The target is a response regulator from Rhizobiaceae, possibly a single domain of it.

Target sequence: MSTQGNTVAIVDDDPKVLEGLRDLLESRGFAVFSFNSAEDLLLDKRLATIDCLITDIAMPEMNGVELGRQTALARPELPVFYITGDLDMVSFAKSNCQSKERVFQKPFDSTALIAALKAAIFLTPI

Starting nanobody, numbered sequentially along the chain: DVQLQESGGGLVQAGGSLRLSCAASGSSSSFIVWGWWRQAPGKEREFVARIIGGENTRLADSVKGRFTISIDSAENTLALQMNRLKPEDTAVYYCFALNLRSYWGQGTQVTVSS

The predicted pose of the binder on its target:
Amino acid sequence: MSTQGNTVAIVDDDPKVLEGLRDLLESRGFAVFSFNSAEDLLLDKRLATIDCLITDIAMPEMNGVELGRQTALARPELPVFYITGDLDMVSFAKSNCQSKERVFQKPFDSTALIAALKAAIFLTPI
Amino acid sequence: DVQLQESGGGLVQAGGSLRLSCAASGSSSSFIVWGWWRQAPGKEREFVARIIGGENTRLADSVKGRFTISIDSAENTLALQMNRLKPEDTAVYYCFALNLRSYWGQGTQVTVSS
């Protein structure tokens, strides 16, 4: 496996969350593209080349669950992970997500997130 | 507001070709993401093809090597060239485009007779 198959888009409207998540992911060997909004990702050509999406759910304008749905139209094979601090949004995301193990409540276990990302990127066909 | 309209569907014998087109009206903006999904009778919708940024294409495995997706920038239309059609390709084909929200056409029927 090439290390360049490790590109993760992260989407969160809070720049501190983006910074912390980028630092975590880069420390574990991922290349990271950061976006402050769902719209910024959807209007970016790099949507075609990322290997995984991590999105916060509670965002202004377009929430993360809707972002996951929109990206699936263009990238049905793309693994999408949802993170949230809101318990009601965890339940909502799990009912709208094809895989329950891809929804993480803040504060989340960094080791568990990284293991799940690696499994989704390297073990998923296509 | 944006409306997508498909054209080019019809009845064709197996082994034949069709070219679908999708025209956007109500907006002058280019879409970053364009594509096609299809739905056969009694089946769920399935991905067919998409193009991102006018250059990055992906096709479903079932149509690779037979279908080609492209954008006609002069006419602001998305096209799907379908060659070596099989009866399994029979479906309603839906154009979609993605900007800040998704837009869908009403669909065009493609029927491939054996």

Nothing here is measured in a lab; every structure and every outcome is a computer prediction.

Problem: Is the nanobody mutant I52->Y/L98->M/S102->L worth pursuing for binding?

Solution: No, it is predicted to bind worse. In the starting design, I52 in CDR2 rests against the target's L47 and A48, while in CDR3, L98 packs against the target's Q70 and S102 hydrogen-bonds to it. Leucine has no hydroxyl to replace serine's, but the mutant has no reliable pose, and no single change can be blamed.

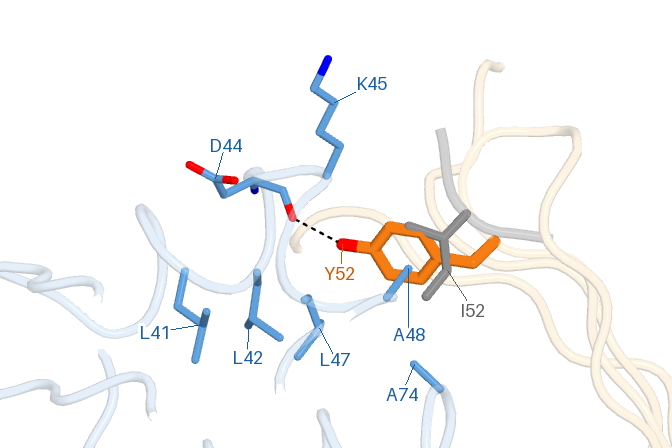
I52->Y near the target's L47 and A48, with the old side chain gray, the new one orange and target residues blue. In every panel, a dashed line is a polar contact in that particular model; the text counts only contacts that most of the models share.

Problem: Would R50->Y/I52->L/R58->S disrupt binding to the target?

Solution: Yes, predicted binding is weaker. In CDR2, R50 hydrogen-bonds to the backbone of the target's A74, and R58 forms a salt bridge with the target's E77. Serine cannot supply that charge pair, a plausible cost, though three changes and an uncertain pose leave the cause open.

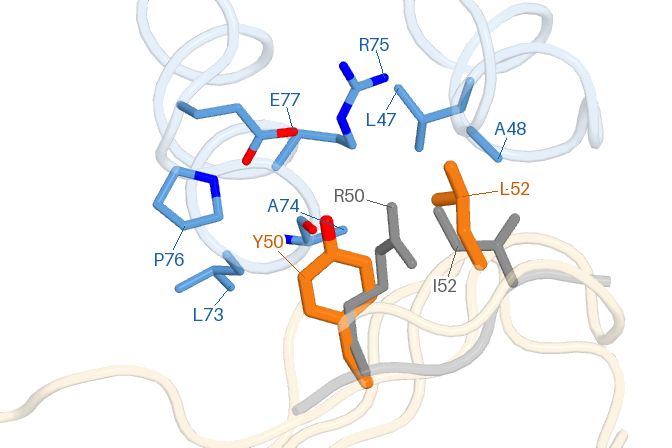
I52->L and R50->Y laid onto the earlier pose, near the target's A48, A74 and R75.

Problem: Is L98->Y worth synthesizing if the goal is tighter binding?

Solution: No, it is expected to bind worse. The mutant cannot be placed with confidence. Tyrosine's larger, rigid ring may not fit where leucine meets the target's Q70.

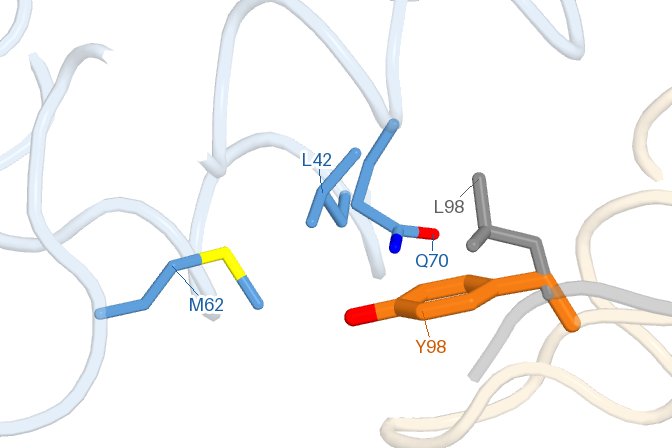
L98->Y with the target's L42, M62 and Q70.

Problem: What is the verdict on L98->G?

Solution: Unfavorable, with weaker predicted binding and no dependable pose. Glycine removes the side chain that touches the target's Q70 and may loosen CDR3. With both larger and smaller replacements losing, the position seems to suit something leucine-sized.

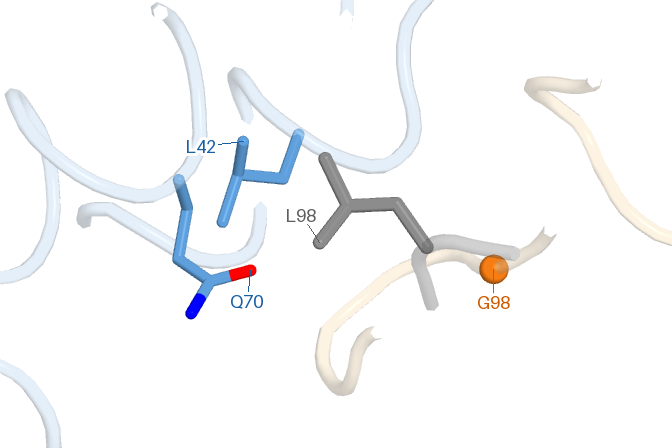
L98->G with the target's L42 and Q70.

Problem: Is R50->Y/G53->W/F96->R a good or a bad idea for binding?

Solution: A bad idea; predicted binding drops. Besides replacing R50, it adds bulk in CDR2 where G53 only grazes the target's K45, and puts a charge in CDR3 where F96 covers the target's L73. Arginine is a poor partner for leucine, but without a trustworthy pose these effects cannot be separated.

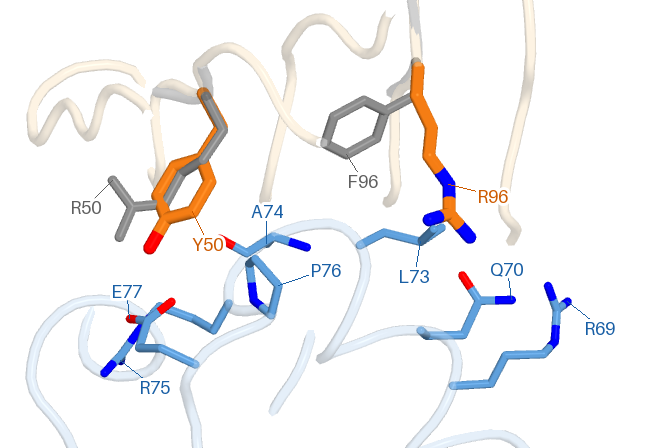
R50->Y and F96->R laid onto the earlier pose, near the target's L73, A74 and R75.

Problem: Is S102->N worth pursuing for binding?

Solution: No, modelled binding is worse. S102 hydrogen-bonds to the target's Q70 through both backbone and side chain. Asparagine is also polar, but its amide may not match that geometry, and no clear pose emerges.

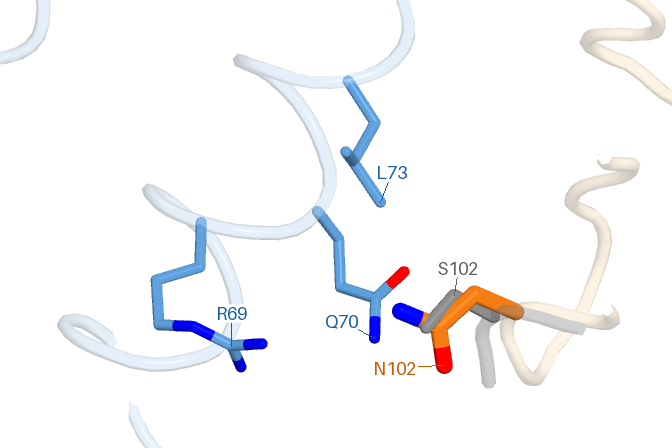
S102->N with the target's R69, Q70 and L73.

Problem: Would S102->H disrupt binding?

Solution: Yes, it is predicted to weaken binding, and the pose is again uncertain. Histidine might lose serine's bonds to the target's Q70 without gaining anything in return. Hydrogen-bonding ability alone does not appear to be enough here.

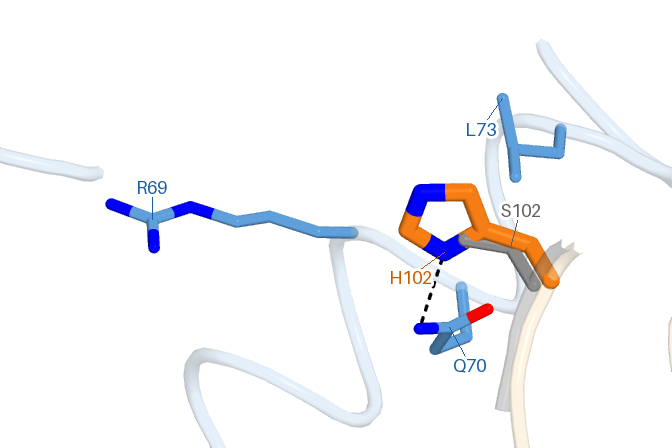
S102->H with the target's R69, Q70 and L73.

Problem: Is R101->D worth synthesizing for tighter binding?

Solution: No, it is expected to bind worse. R101 in CDR3 hardly reaches the target's Q70, and the charge-reversed mutant has no firm pose, so the contacts do not explain the loss.

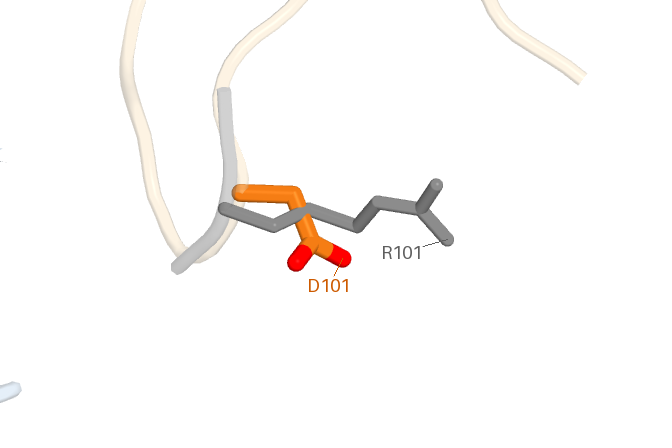
R101->D, with no target residue close enough to be drawn.

Problem: What is the verdict on R50->K/G53->E/L100->P?

Solution: Unfavorable; computed binding is weaker, with no convincing pose. Lysine keeps R50's charge but has fewer donors for the target's A74 backbone, and glutamate adds a charge near the target's K45. Proline constrains CDR3 where L100 packs against the target's E39 and L43. Any of the three could be responsible.

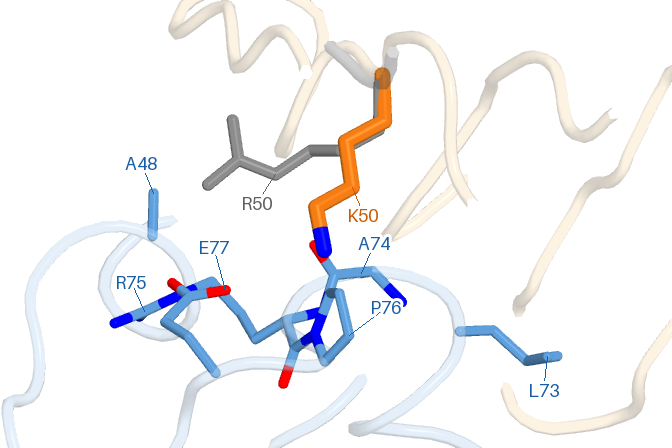
R50->K laid onto the earlier pose, near the target's A74, R75 and P76.

Problem: Is G53->Y a good or a bad idea for binding?

Solution: Neither, really; predicted binding holds steady. Where glycine offers almost nothing, tyrosine lies against the target's D44, K45, L47 and A48 and hydrogen-bonds to the backbone of L42 and D44. The pose shifts, and the nanobody's E55 pairs with the target's K45. However, framework residue W37 loses its hydrogen bond to the target's L73, and the nanobody's F47 leaves the target's P76. Gains and losses seem to cancel, so the starting design stays.

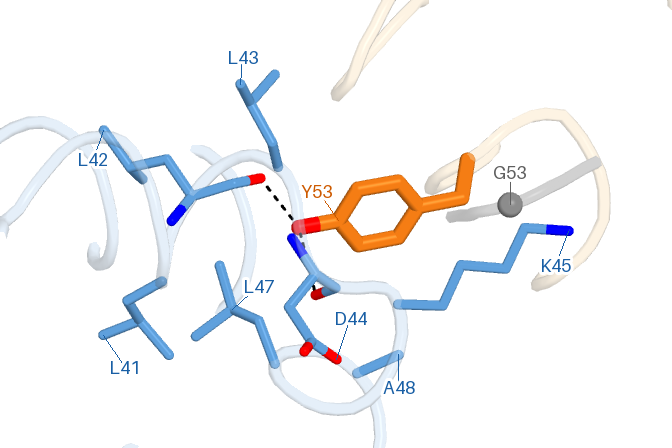
G53->Y with the target's L42, D44, K45, L47 and A48.

Problem: Is S102->E worth pursuing for binding?

Solution: Yes, it is predicted to bind better. Glutamate gives up serine's bonds to the target's Q70 but forms a salt bridge with the target's R69 and packs against its L73. The negative charge, which asparagine and histidine lack, is the likely advantage. This mutant becomes the best design so far.

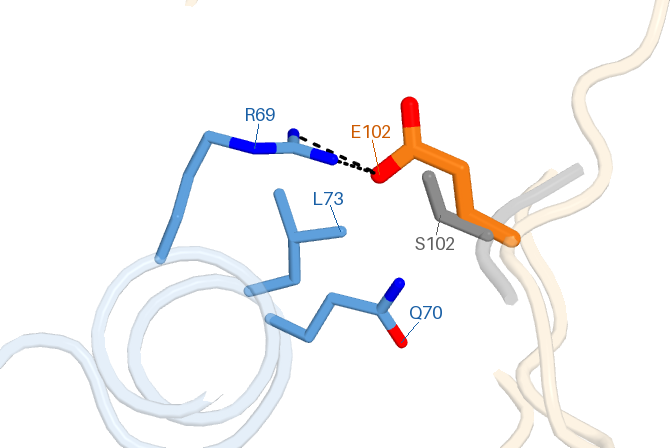
S102->E with the target's R69, Q70 and L73.

Problem: Would I52->L, added to this design, disrupt binding?

Solution: Yes, predicted binding falls sharply. I52 here touches the target's K45, L47 and A48, whereas the mutant has no reliable pose. Leucine is the same size but branches farther from the backbone, which may fit poorly with CDR2 as it stands.

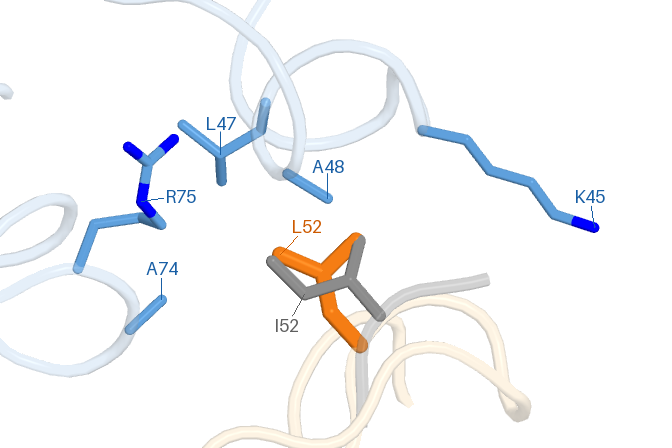
I52->L with the target's K45, L47, A48 and A74.

Problem: Is I32->D/L100->V/E102->N worth synthesizing for tighter binding?

Solution: No, it is expected to bind far worse. It puts a charge in CDR1 where I32 meets the target's hydrophobic L43, shortens L100 against the same residue, and removes the charge paired with the target's R69. Each could hurt, but the pose is unresolved and their shares are unknown.

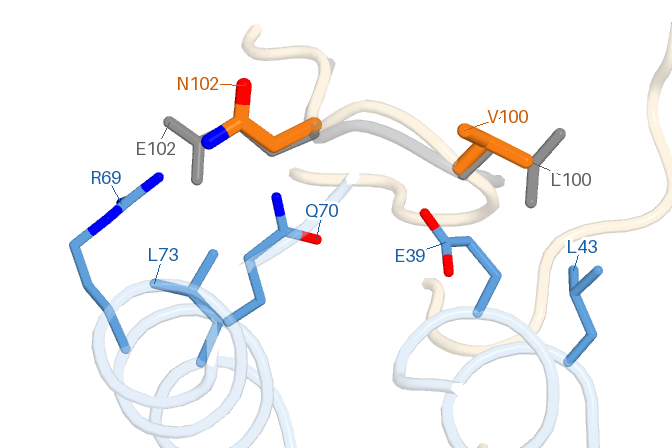
L100->V and E102->N laid onto the earlier pose, near the target's E39, L43 and R69.

Problem: What is the verdict on G53->F?

Solution: Neutral; predicted binding is about the same. The ring settles against the target's L43, D44 and K45, and the nanobody's I32 and L100 both reach the target's L42. In exchange, R50 stops packing against the target's A74, and I52 against its L47. As with tyrosine, an aromatic ring alone seems only to trade contacts, and it is not kept.

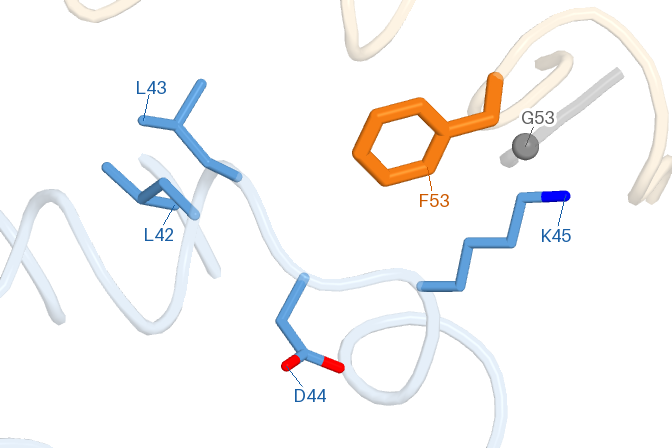
G53->F with the target's L42, L43, D44 and K45.

Problem: Is I52->L/G53->F/N56->S a good or a bad idea for binding?

Solution: A good idea; predicted affinity rises. F53 covers the target's L43, D44, K45 and L47, while L52 keeps the target's A48 and turns toward its A74 and R75. S56 loses asparagine's contact with A48 and makes no lasting new one. The pose shifts, pairing the nanobody's E55 with the target's K45 and drawing framework residues W37 and F47 off the target's L73 and P76.

Alone, I52->L is very costly and G53->F is neutral, so the changes appear to depend on one another. Perhaps the ring takes over the surface that isoleucine vacates; the part played by N56->S is untested. All three join E102 in the best design so far.

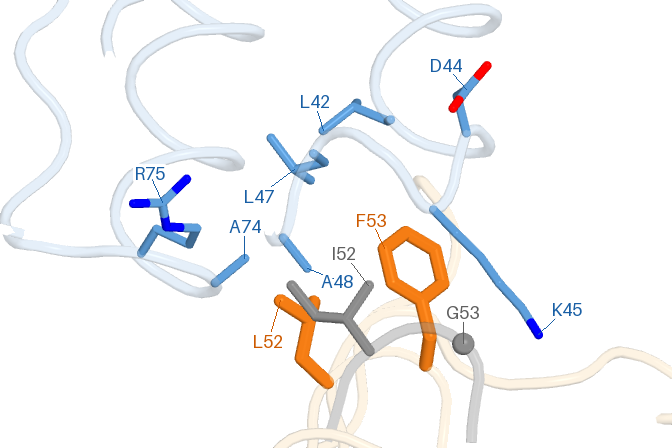
I52->L and G53->F with the target's D44, K45, L47, A48, A74 and R75.

Problem: Is R50->L/L52->D/F53->W worth pursuing for binding?

Solution: No, modelled binding is far worse, with no credible pose. Leucine cannot make R50's hydrogen bond to the target's A74, aspartate brings a charge against the target's nonpolar A48 and A74, and tryptophan enlarges an already well-packed ring. Which matters most is unclear.

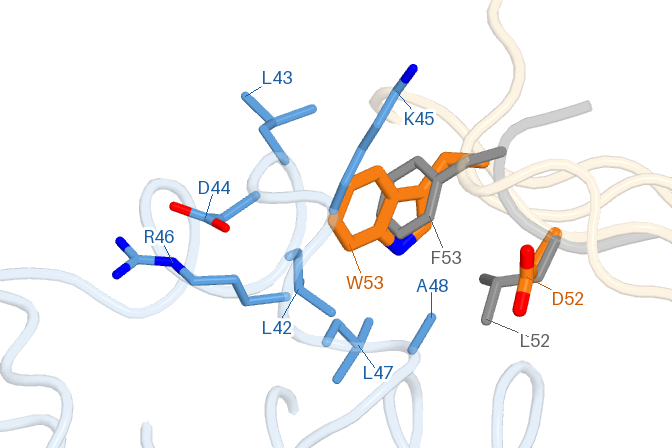
F53->W and L52->D laid onto the earlier pose, near the target's D44, K45, L47 and A48.

Problem: Would E102->D disrupt binding?

Solution: No, it is predicted to enhance binding. In the best design so far, E102 pairs with the target's R69 but also sits near its negative E66. The shorter aspartate keeps the salt bridge and no longer approaches E66, which may outweigh losing contact with the target's L73. The nanobody's L100 also gains contact with the target's M62. This change is kept.

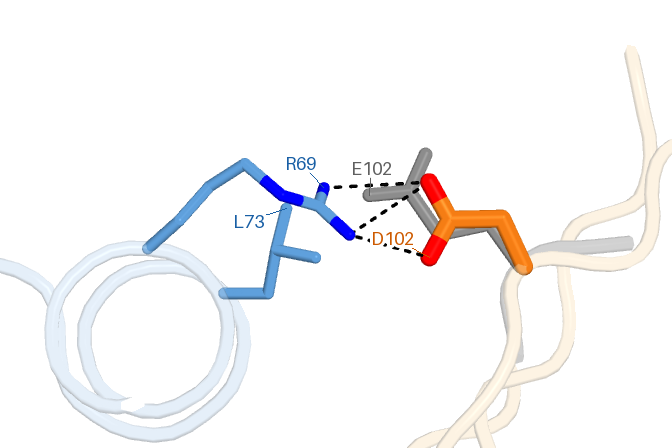
E102->D with the target's R69 and L73.

The best design overall carries I52->L/G53->F/N56->S/S102->D. It has a confidently modelled interface and is predicted to bind far better than the starting nanobody.

Final sequence: DVQLQESGGGLVQAGGSLRLSCAASGSSSSFIVWGWWRQAPGKEREFVARILFGESTRLADSVKGRFTISIDSAENTLALQMNRLKPEDTAVYYCFALNLRDYWGQGTQVTVSS

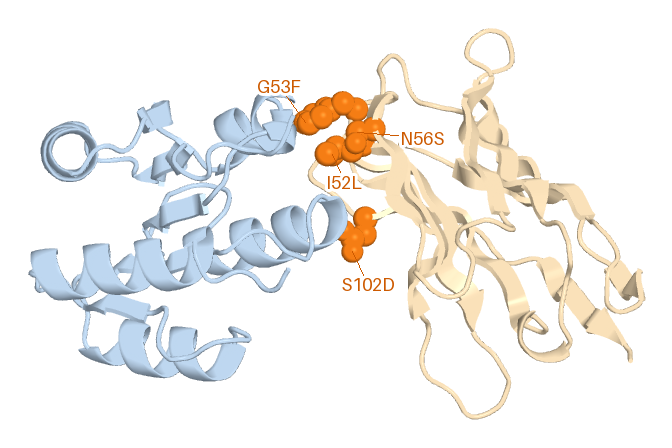
The final complex, with the target pale blue, the nanobody pale orange and the side chains that differ from the start as orange spheres.

For this target, the predictions favor hydrophobic packing flanked by matched charges. The nanobody's I32, F53 and L100 cover the target's surface around L42 and L43, its V33 and L52 meet the target's A74, and its F96 and L98 lie on the target's L73. Position 102 does best with an acid facing the target's R69, with aspartate ahead of glutamate in the final setting. E55 and R58 pair with the target's K45 and E77, and R50 bonds to the target's A74 backbone, although these three are never changed in isolation.

The predictions favor leucine at 52 only in the company of F53 and S56. They discourage tyrosine or glycine at 98, asparagine or histidine at 102, and aspartate at 101. Charges at the hydrophobic positions 32, 52 and 96 also look best avoided, though that evidence comes only from mutants with several changes.